The target is the tRNA threonylcarbamoyladenosine biosynthesis protein TsaE from Aerococcaceae.

Target sequence: MRIRTTSHAETQQVAKLLAQYIQPGMVIRLDGPLGAGKTTFTQGFAQGLGITRRVNSPTYTIVKQYPIPDKNFELIHMDAYRLEQGGAESLDIDAVLSPDAITFIEWAQFIEGYLPEDYLMIQLNPLDSTTREITIKPCGNSLKYDNVIAMIEDAVEERGLI

Starting minibinder sequence: SPLLDEFKRLARDAFAAAEGMDEDEYEDLFMELFEYMKHTITAEPDPAEQAALRAYFEEVIDRYVEFLKRHQ

Predicted structure:
């Protein structure tokens, strides 16, 4: 599915809405060029999980864990950029891809061999100075991600988010 | 190279400015700097230039970790 937003607030709204349909054990890949709104999307997504602290890309730590208020699972946020030169094998990928967490990955092309067969792909593209295109699609053949996309599509339509 | 010279200038300016910033301000500053560097490196078609830019980016990361230790 594709969603167009015309402001940072709309991009955060879509991300916040998406987060309400993501369950523990799901893996989300976020891609986008510079200026596509990845930071805005990530903060809206975390807010949608009920995380009130600031969530920034963990460029130097590679992985950061955020407890989700009143839940027995967490958000795992990963920036795989620095893994291109190696080191992914010393990272506990099974812990990052935990069935008891929601895993949110930036720069996932550098760990493509470690990704599960199925995950949710979110791609951000700038269309102009204020307009962004959010593409949401399943990777692999998982009914759970197809169903999540269908639920998100219905929710976006119901709320009139353009 | 002009891109490596630009990286060096941006890093020097960022570290100088960060000394007067609170935690939220310098985290935002370095997040923007790191995003610019990561995308510029990835877009560089010349492998030798890309490798040089990446090596310098890793030096900037190490300096930022040391900066955090002094300010936490």
């Amino acid at each position: 599915m594709r969603i167009r937003t015309t402001s940072h607030a709309e991009t955060q709204q879509v991300a916040k809405l998406l987060a309400q349909y993501i369950q523990p054990g799901m893996v989300i890949r976020l891609d986008g060029p510079l200026g596509a709104g990845k930071t805005t999307f990530t903060q809206g997504f975390a807010q949608g999980l009920g995380i009130t602290r600031r969530v920034n890309s963990p460029t130097y730590t590679i992985v950061k864990q955020y407890p989700i208020p009143d839940k027995n699972f967490e958000l795992i946020h990963m920036d795989a950029y620095r893994l291109e030169q190696g080191g992914a094998e010393s990272l506990d990928i099974d812990a990052v891809l935990s069935p008891d967490a929601i895993t949110f990955i930036e720069w996932a092309q550098f760990i493509e061999g470690y990704l599960p067969e199925d995950y949710l792909m979110i791609q951000l593209n700038p269309l102009d100075s204020t307009t962004r295109e959010i593409t949401i699609k399943p990777c692999g053949n998982s009914l759970k991600y197809d169903n999540v996309i269908a639920m998100i599509e219905d929710a976006v339509e119901e709320r009139g988010l353009i | 190279s002009p891109l490596l010279d630009e990286f060096k200038r941006l890093a020097r300016d960022a570290f100088a400015a960060a000394e007067g910033m609170d935690e939220d301000e310098y985290e935002d500053l370095f997040m923007e700097l790191f995003e610019y560097m990561k995308h510029t490196i990835t877009a560089e078609p010349d492998p030798a230039e890309q490798a040089a830019l990446r090596a310098y980016f890793e030096e900037v990361i190490d300096r930022y970790v040391e900066f955090l230790k002094r300010h936490q």

Nothing here has been tested at the bench: the structures and all effects on binding are a model's predictions.

The first design carries E27Q+F57W+I61P, and predicted affinity falls sharply. In the starting binder, E27 on helix 2 grazes target N56, while F57 and I61 on helix 3 rest against target Y81 and Y60, respectively. The variant cannot be placed reliably on the target. Proline is the natural suspect, since it interrupts a helix's backbone hydrogen bonding, but the other replacements could share the blame.

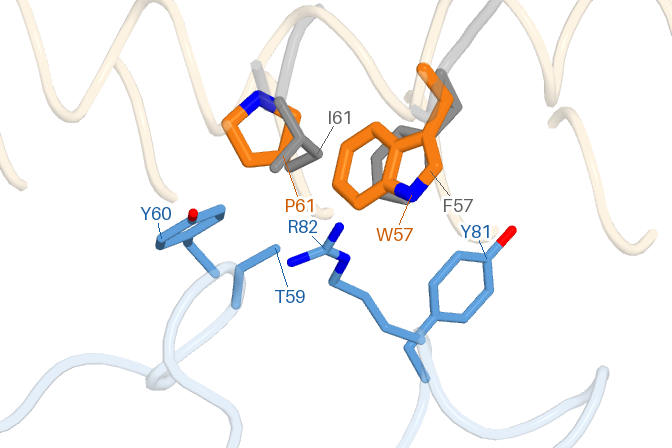
F57W and I61P near target T59, Y60, Y81 and R82, with old side chains in gray, new ones in orange and target residues in blue. In every panel, a dashed line is a polar contact in that particular model; only those that persist from model to model count as bonds in the text.

With R54E on helix 3, computed binding stays about level. The binder's arginine forms a salt bridge with target E84, hydrogen-bonds to Y81 and leans on Q85. Glutamate lies against Y81 and still hydrogen-bonds to it, while binder I61 loses contact with target Y60. Since reversing the charge is tolerated, the salt bridge probably contributes little. The starting design remains the current lead.

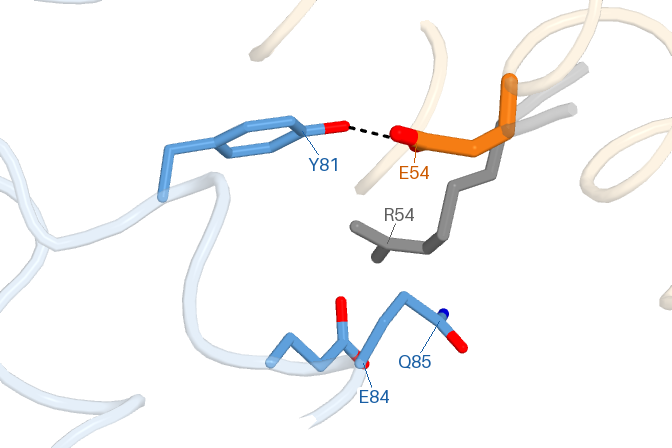
Binder R54E beside target Y81, E84 and Q85.

E27H+I41L is predicted to diminish binding severely. Both positions lie on helix 2 at the margin of the interface, E27 just reaching target N56 and I41 just reaching target Y81. No dependable bound arrangement emerges for the variant, and such faint original contacts do not explain so large a loss.

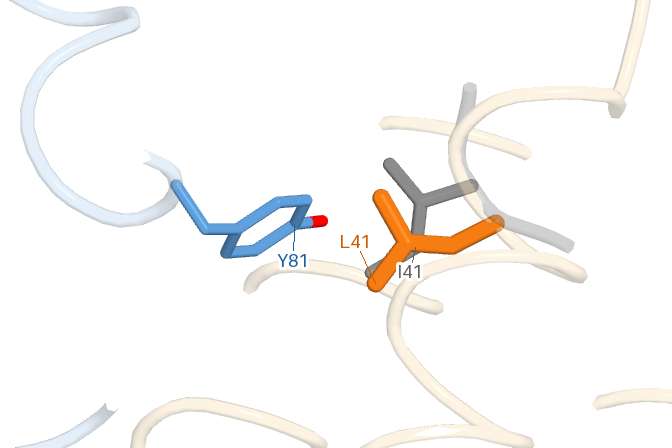
I41L next to target Y81.

For M31N+H39Y, also on helix 2, predicted affinity rises. M31 lies across target T39, N56 and S57; asparagine keeps the N56 contact and hydrogen-bonds to the S57 backbone, a plausible match for this polar loop. Tyrosine at 39 retains histidine's packing against target P33, L34 and W107, and adds hydrogen bonds to the G32 backbone and the target's K38. Elsewhere, binder D24 gains a salt bridge with target R54, and binder E35 loses its bridge with target K38. Either replacement could be responsible, and both go forward in the current lead.

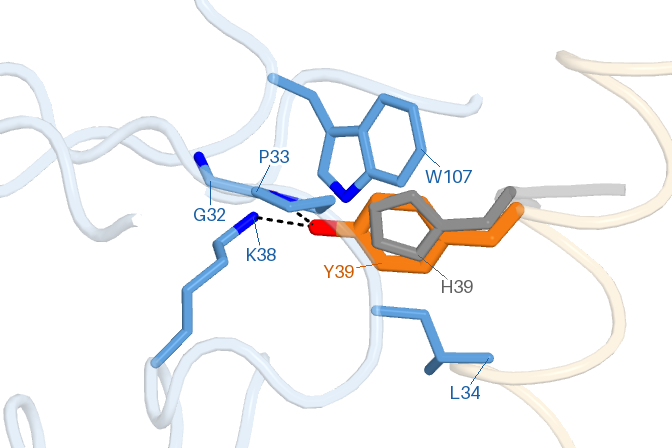
H39Y among target G32, P33, L34, K38 and W107.

Next comes I61L, and computed binding goes up. Isoleucine at this helix 3 position sits against target Y60, whereas leucine contacts T59 and R82. Binder N31 also gains a hydrogen bond to target T39, and binder L68 parts from Y60. The two side chains are the same size, so shape is the likely cause: branching farther from the backbone may fit this surface better, and leucine also favors a helix. This design becomes the current lead.

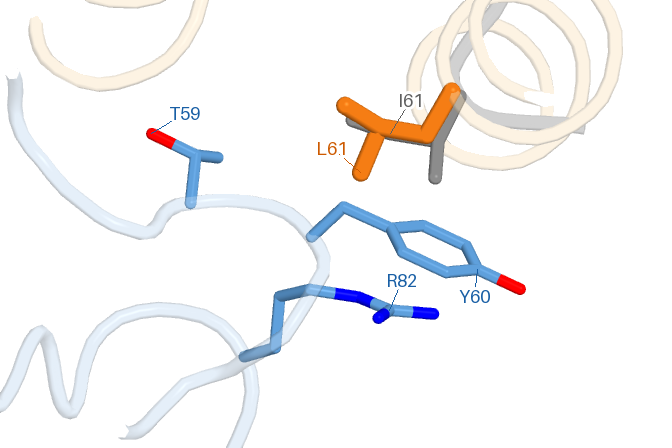
I61L with target T59, Y60 and R82.

E58D leaves predicted affinity essentially unchanged. The helix 3 glutamate forms a salt bridge with target R82, while aspartate, a methylene shorter, holds no lasting contact. Binder L61 loses its contact with R82 as well. The ion pair seems dispensable, perhaps because water solvates the separated charges well. The replacement is not kept.

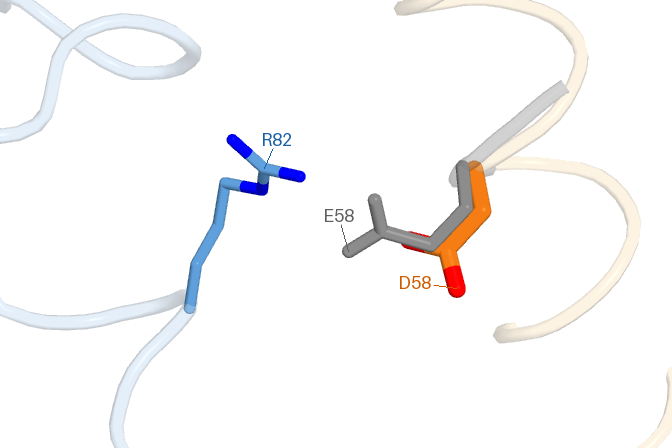
E58D opposite target R82.

Under D28E+E35V+D62N, computed binding goes down steeply. D28 on helix 2 sits against target R54, forms a salt bridge with it and hydrogen-bonds to N56; glutamate has the same charge but only brushes R54. Valine at 35 removes an acid from the vicinity of target D79 and E106, yet hardly reaches L34. Position 62 gives up a marginal contact with target Y60, and binder N31 loses its bond to target T39. Disruption around D28 is a reasonable explanation, though this design does not isolate it.

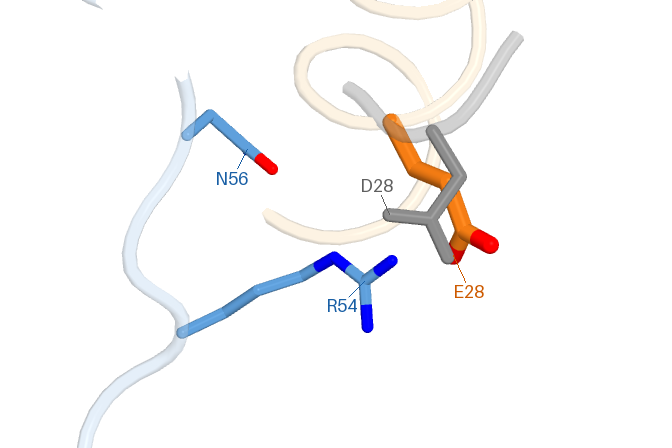
D28E alongside target R54 and N56.

The charge swap E35R+K38E on helix 2 is predicted to diminish binding greatly. In the current lead, binder K38 forms a salt bridge with target D79, hydrogen-bonds to T59 and nestles among T59, Y81 and W107. E35 lies near the acidic D79 and E106 of the target. The variant has no trustworthy placement to inspect. Arginine at 35 looks complementary, but glutamate at 38 would face D79 with a like charge, which may outweigh any benefit.

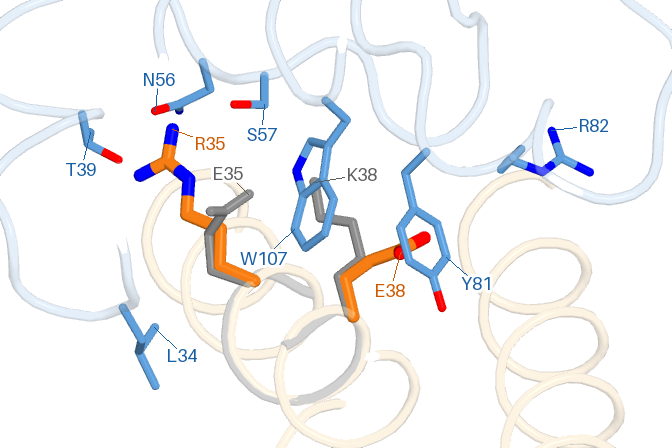
E35R+K38E laid onto the earlier design's pose, with target L34, T39, N56, S57, Y81, R82 and W107.

With E35L alone, predicted affinity falls. Leucine removes the apparent repulsion from target D79 and E106 and makes a hydrophobic contact with L34, so the contacts do not account for the loss. One possibility is that this site, which also has the target's K38 nearby, prefers a polar side chain. That would fit the earlier design containing valine, too.

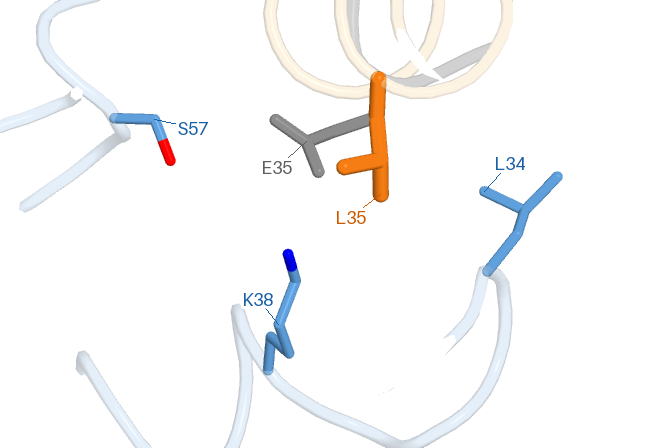
E35L near target L34, K38 and S57.

K38R+I41A sends computed binding far down. Arginine preserves the salt bridge with target D79 and the packing against T59, Y81 and W107, but lacks lysine's hydrogen bond to T59. Alanine at 41, like isoleucine, only skims Y81. Binder T42 comes away from target W107, and binder R54 from target Q85. The bulkier guanidinium may fit poorly, or I41 may support the binder's own fold; both designs that alter I41 fare badly, though neither alters it alone.

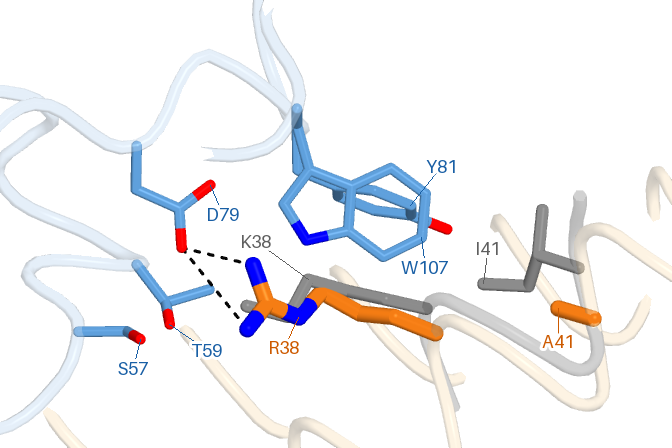
K38R+I41A with target S57, T59, D79, Y81 and W107.

E27D+Y39H+E49D is predicted to boost binding. E27 only grazes target R54 and N56, whereas the shorter aspartate hydrogen-bonds to N56, and binder N31 now does so as well. Returning to histidine at 39 gives up the bonds to target G32 and K38 but preserves packing against P33, L34 and W107. Position 49, on helix 3, has no persistent target contact in either form. The richer network around N56 is the likeliest source of the gain, and tyrosine's extra bonds appear unnecessary, although the effects are not separated. All three replacements enter the current lead.

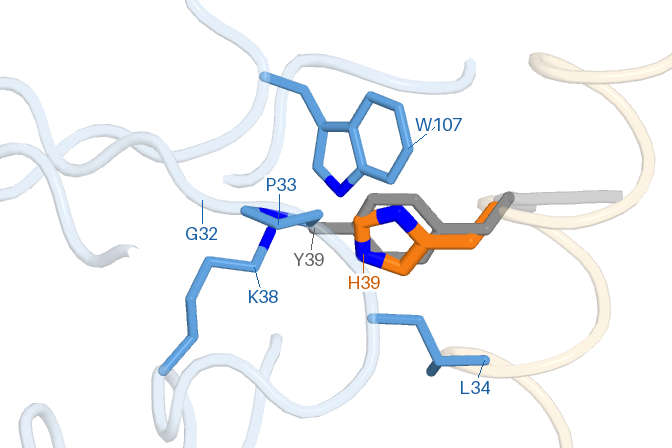
Y39H among target G32, P33, L34, K38 and W107.

Computed binding holds roughly steady with F34N on helix 2. The phenyl ring rests on target T59, which asparagine scarcely reaches, while binder L61 picks up a contact with target Y60. Either the ring adds little or the new packing compensates. The current lead keeps F34.

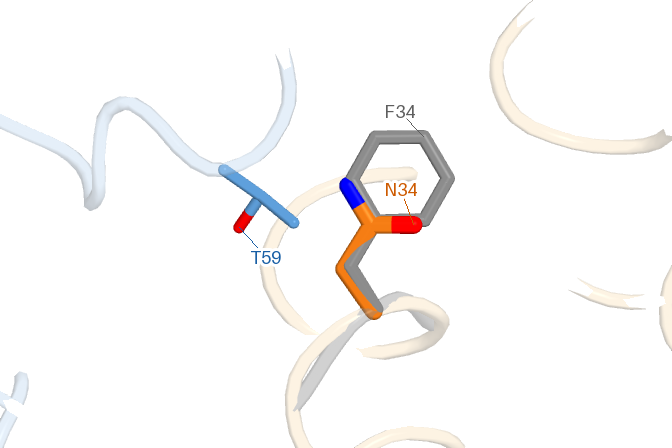
F34N beside target T59.

When D28Y+H39K is introduced, predicted affinity falls a long way. Tyrosine at 28 keeps none of aspartate's interactions with target R54 and N56. Lysine at 39 still meets target W107 but leaves P33 and L34. Between these positions, binder N31 loses its hydrogen bond to N56 and binder F34 its contact with T59. Helix 2 seems to loosen along its binding face, and either replacement could contribute.

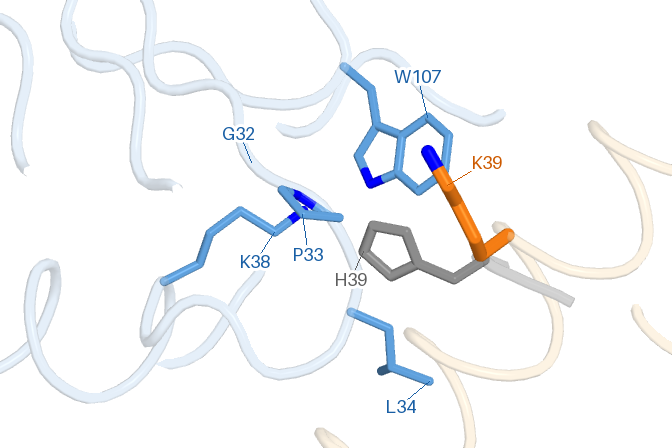
H39K with target G32, P33, L34, K38 and W107.

R54H makes no appreciable difference to computed binding. Histidine gives up the salt bridge with target E84 and makes only glancing contact with Y81 and Q85. Along helix 3, Y64 gains contact with target Y60 as F57 loses contact with target T59. Together with the glutamate result, this suggests that binder position 54 is permissive. Arginine stays in the current lead.

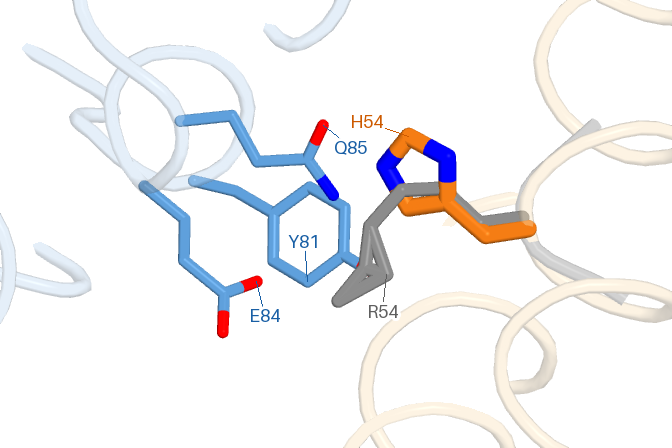
Binder R54H near target Y81, E84 and Q85.

With L61T, computed binding goes down. Leucine lies against target R82, and the smaller, more polar threonine hardly reaches it. Threonine also branches at the beta carbon, as the original isoleucine does. Both do less well than leucine, consistent with a preference for hydrophobic bulk farther out from the helix.

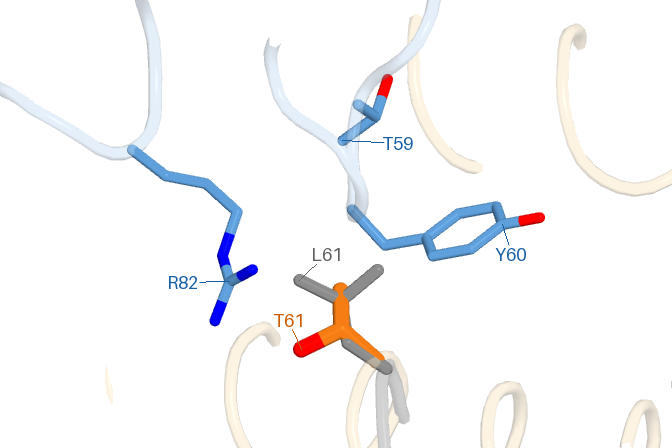
L61T beside target T59, Y60 and R82.

H39T+T42A+V65E is predicted to diminish binding. Threonine at binder position 39 keeps contact with target L34 and W107 but loses P33, and alanine at 42 still meets W107. Glutamate at 65 retains valine's contact with target Y60 and adds a hydrogen bond to it, while binder Y64 also settles against that ring. These gains may fail to repay the smaller side chains on helix 2, although the cost cannot be assigned to one replacement.

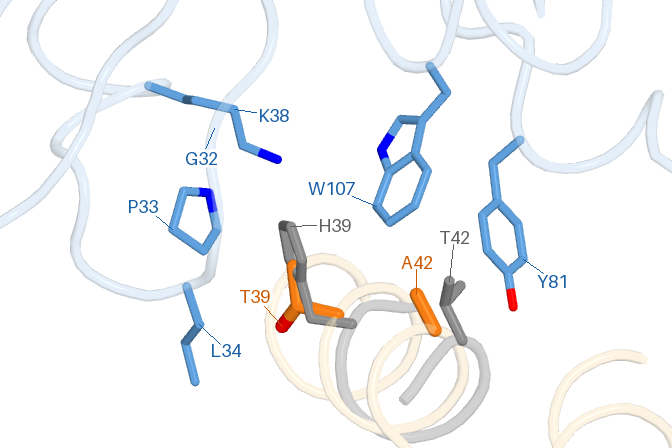
H39T and T42A with target G32, P33, L34, K38, Y81 and W107.

For K38L, predicted affinity falls drastically. Leucine could in principle mimic the lysine's aliphatic contacts with target T59, Y81 and W107, but it can form neither the salt bridge to D79 nor the hydrogen bond to T59, and the variant finds no reliable binding mode. This single replacement isolates the importance of binder K38, most likely through its charged tip.

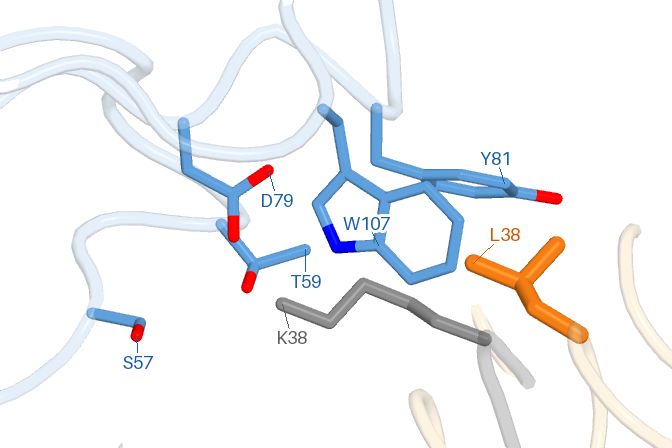
Binder K38L amid target S57, T59, D79, Y81 and W107.

The best design overall is the current lead, which differs from the start by E27D+M31N+E49D+I61L. Its predicted binding is far better than the starting design's, and its interface is modelled with confidence.

Final sequence: SPLLDEFKRLARDAFAAAEGMDEDEYDDLFNELFEYMKHTITAEPDPADQAALRAYFEEVLDRYVEFLKRHQ

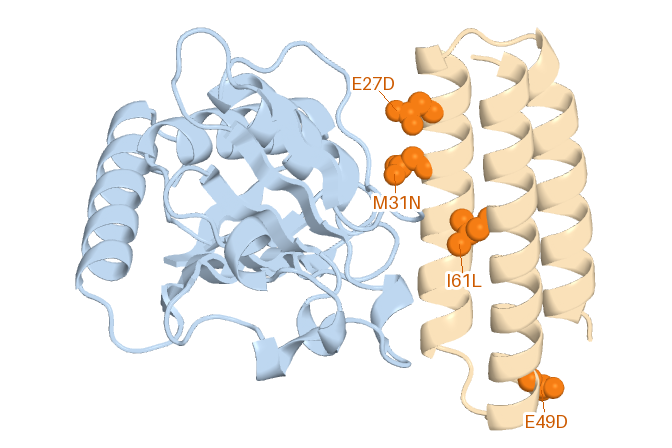
The whole final complex, with the target in pale blue, the binder in pale orange and side chains that differ from the start as orange spheres.

The predictions favor a binder anchored through helix 2, with lysine at 38 pairing with target D79 among T59, Y81 and W107. They also favor short polar side chains facing the target's loop from R54 to S57: D27, D28 and N31 all hydrogen-bond to N56, D28 pairs with R54, and N31 reaches target T39 and the S57 backbone. At binder position 39, a ring, either histidine or tyrosine, covers target P33, L34 and W107. The preferences at 27, 28, 31 and 39 come from combined replacements and are therefore less certain. On helix 3, leucine is preferred at 61 against target R82, while F57 and V65 supply further hydrophobic contact with target Y81 and Y60.

Binder positions 34, 54 and 58 tolerate the replacements tried, so a visible contact or salt bridge need not be an important one. The predictions argue against replacing binder K38, making E35 hydrophobic merely because it has acidic neighbors, or putting a beta-branched residue at 61. More tentatively, they discourage enlarging D28, altering I41 or placing proline within helix 3.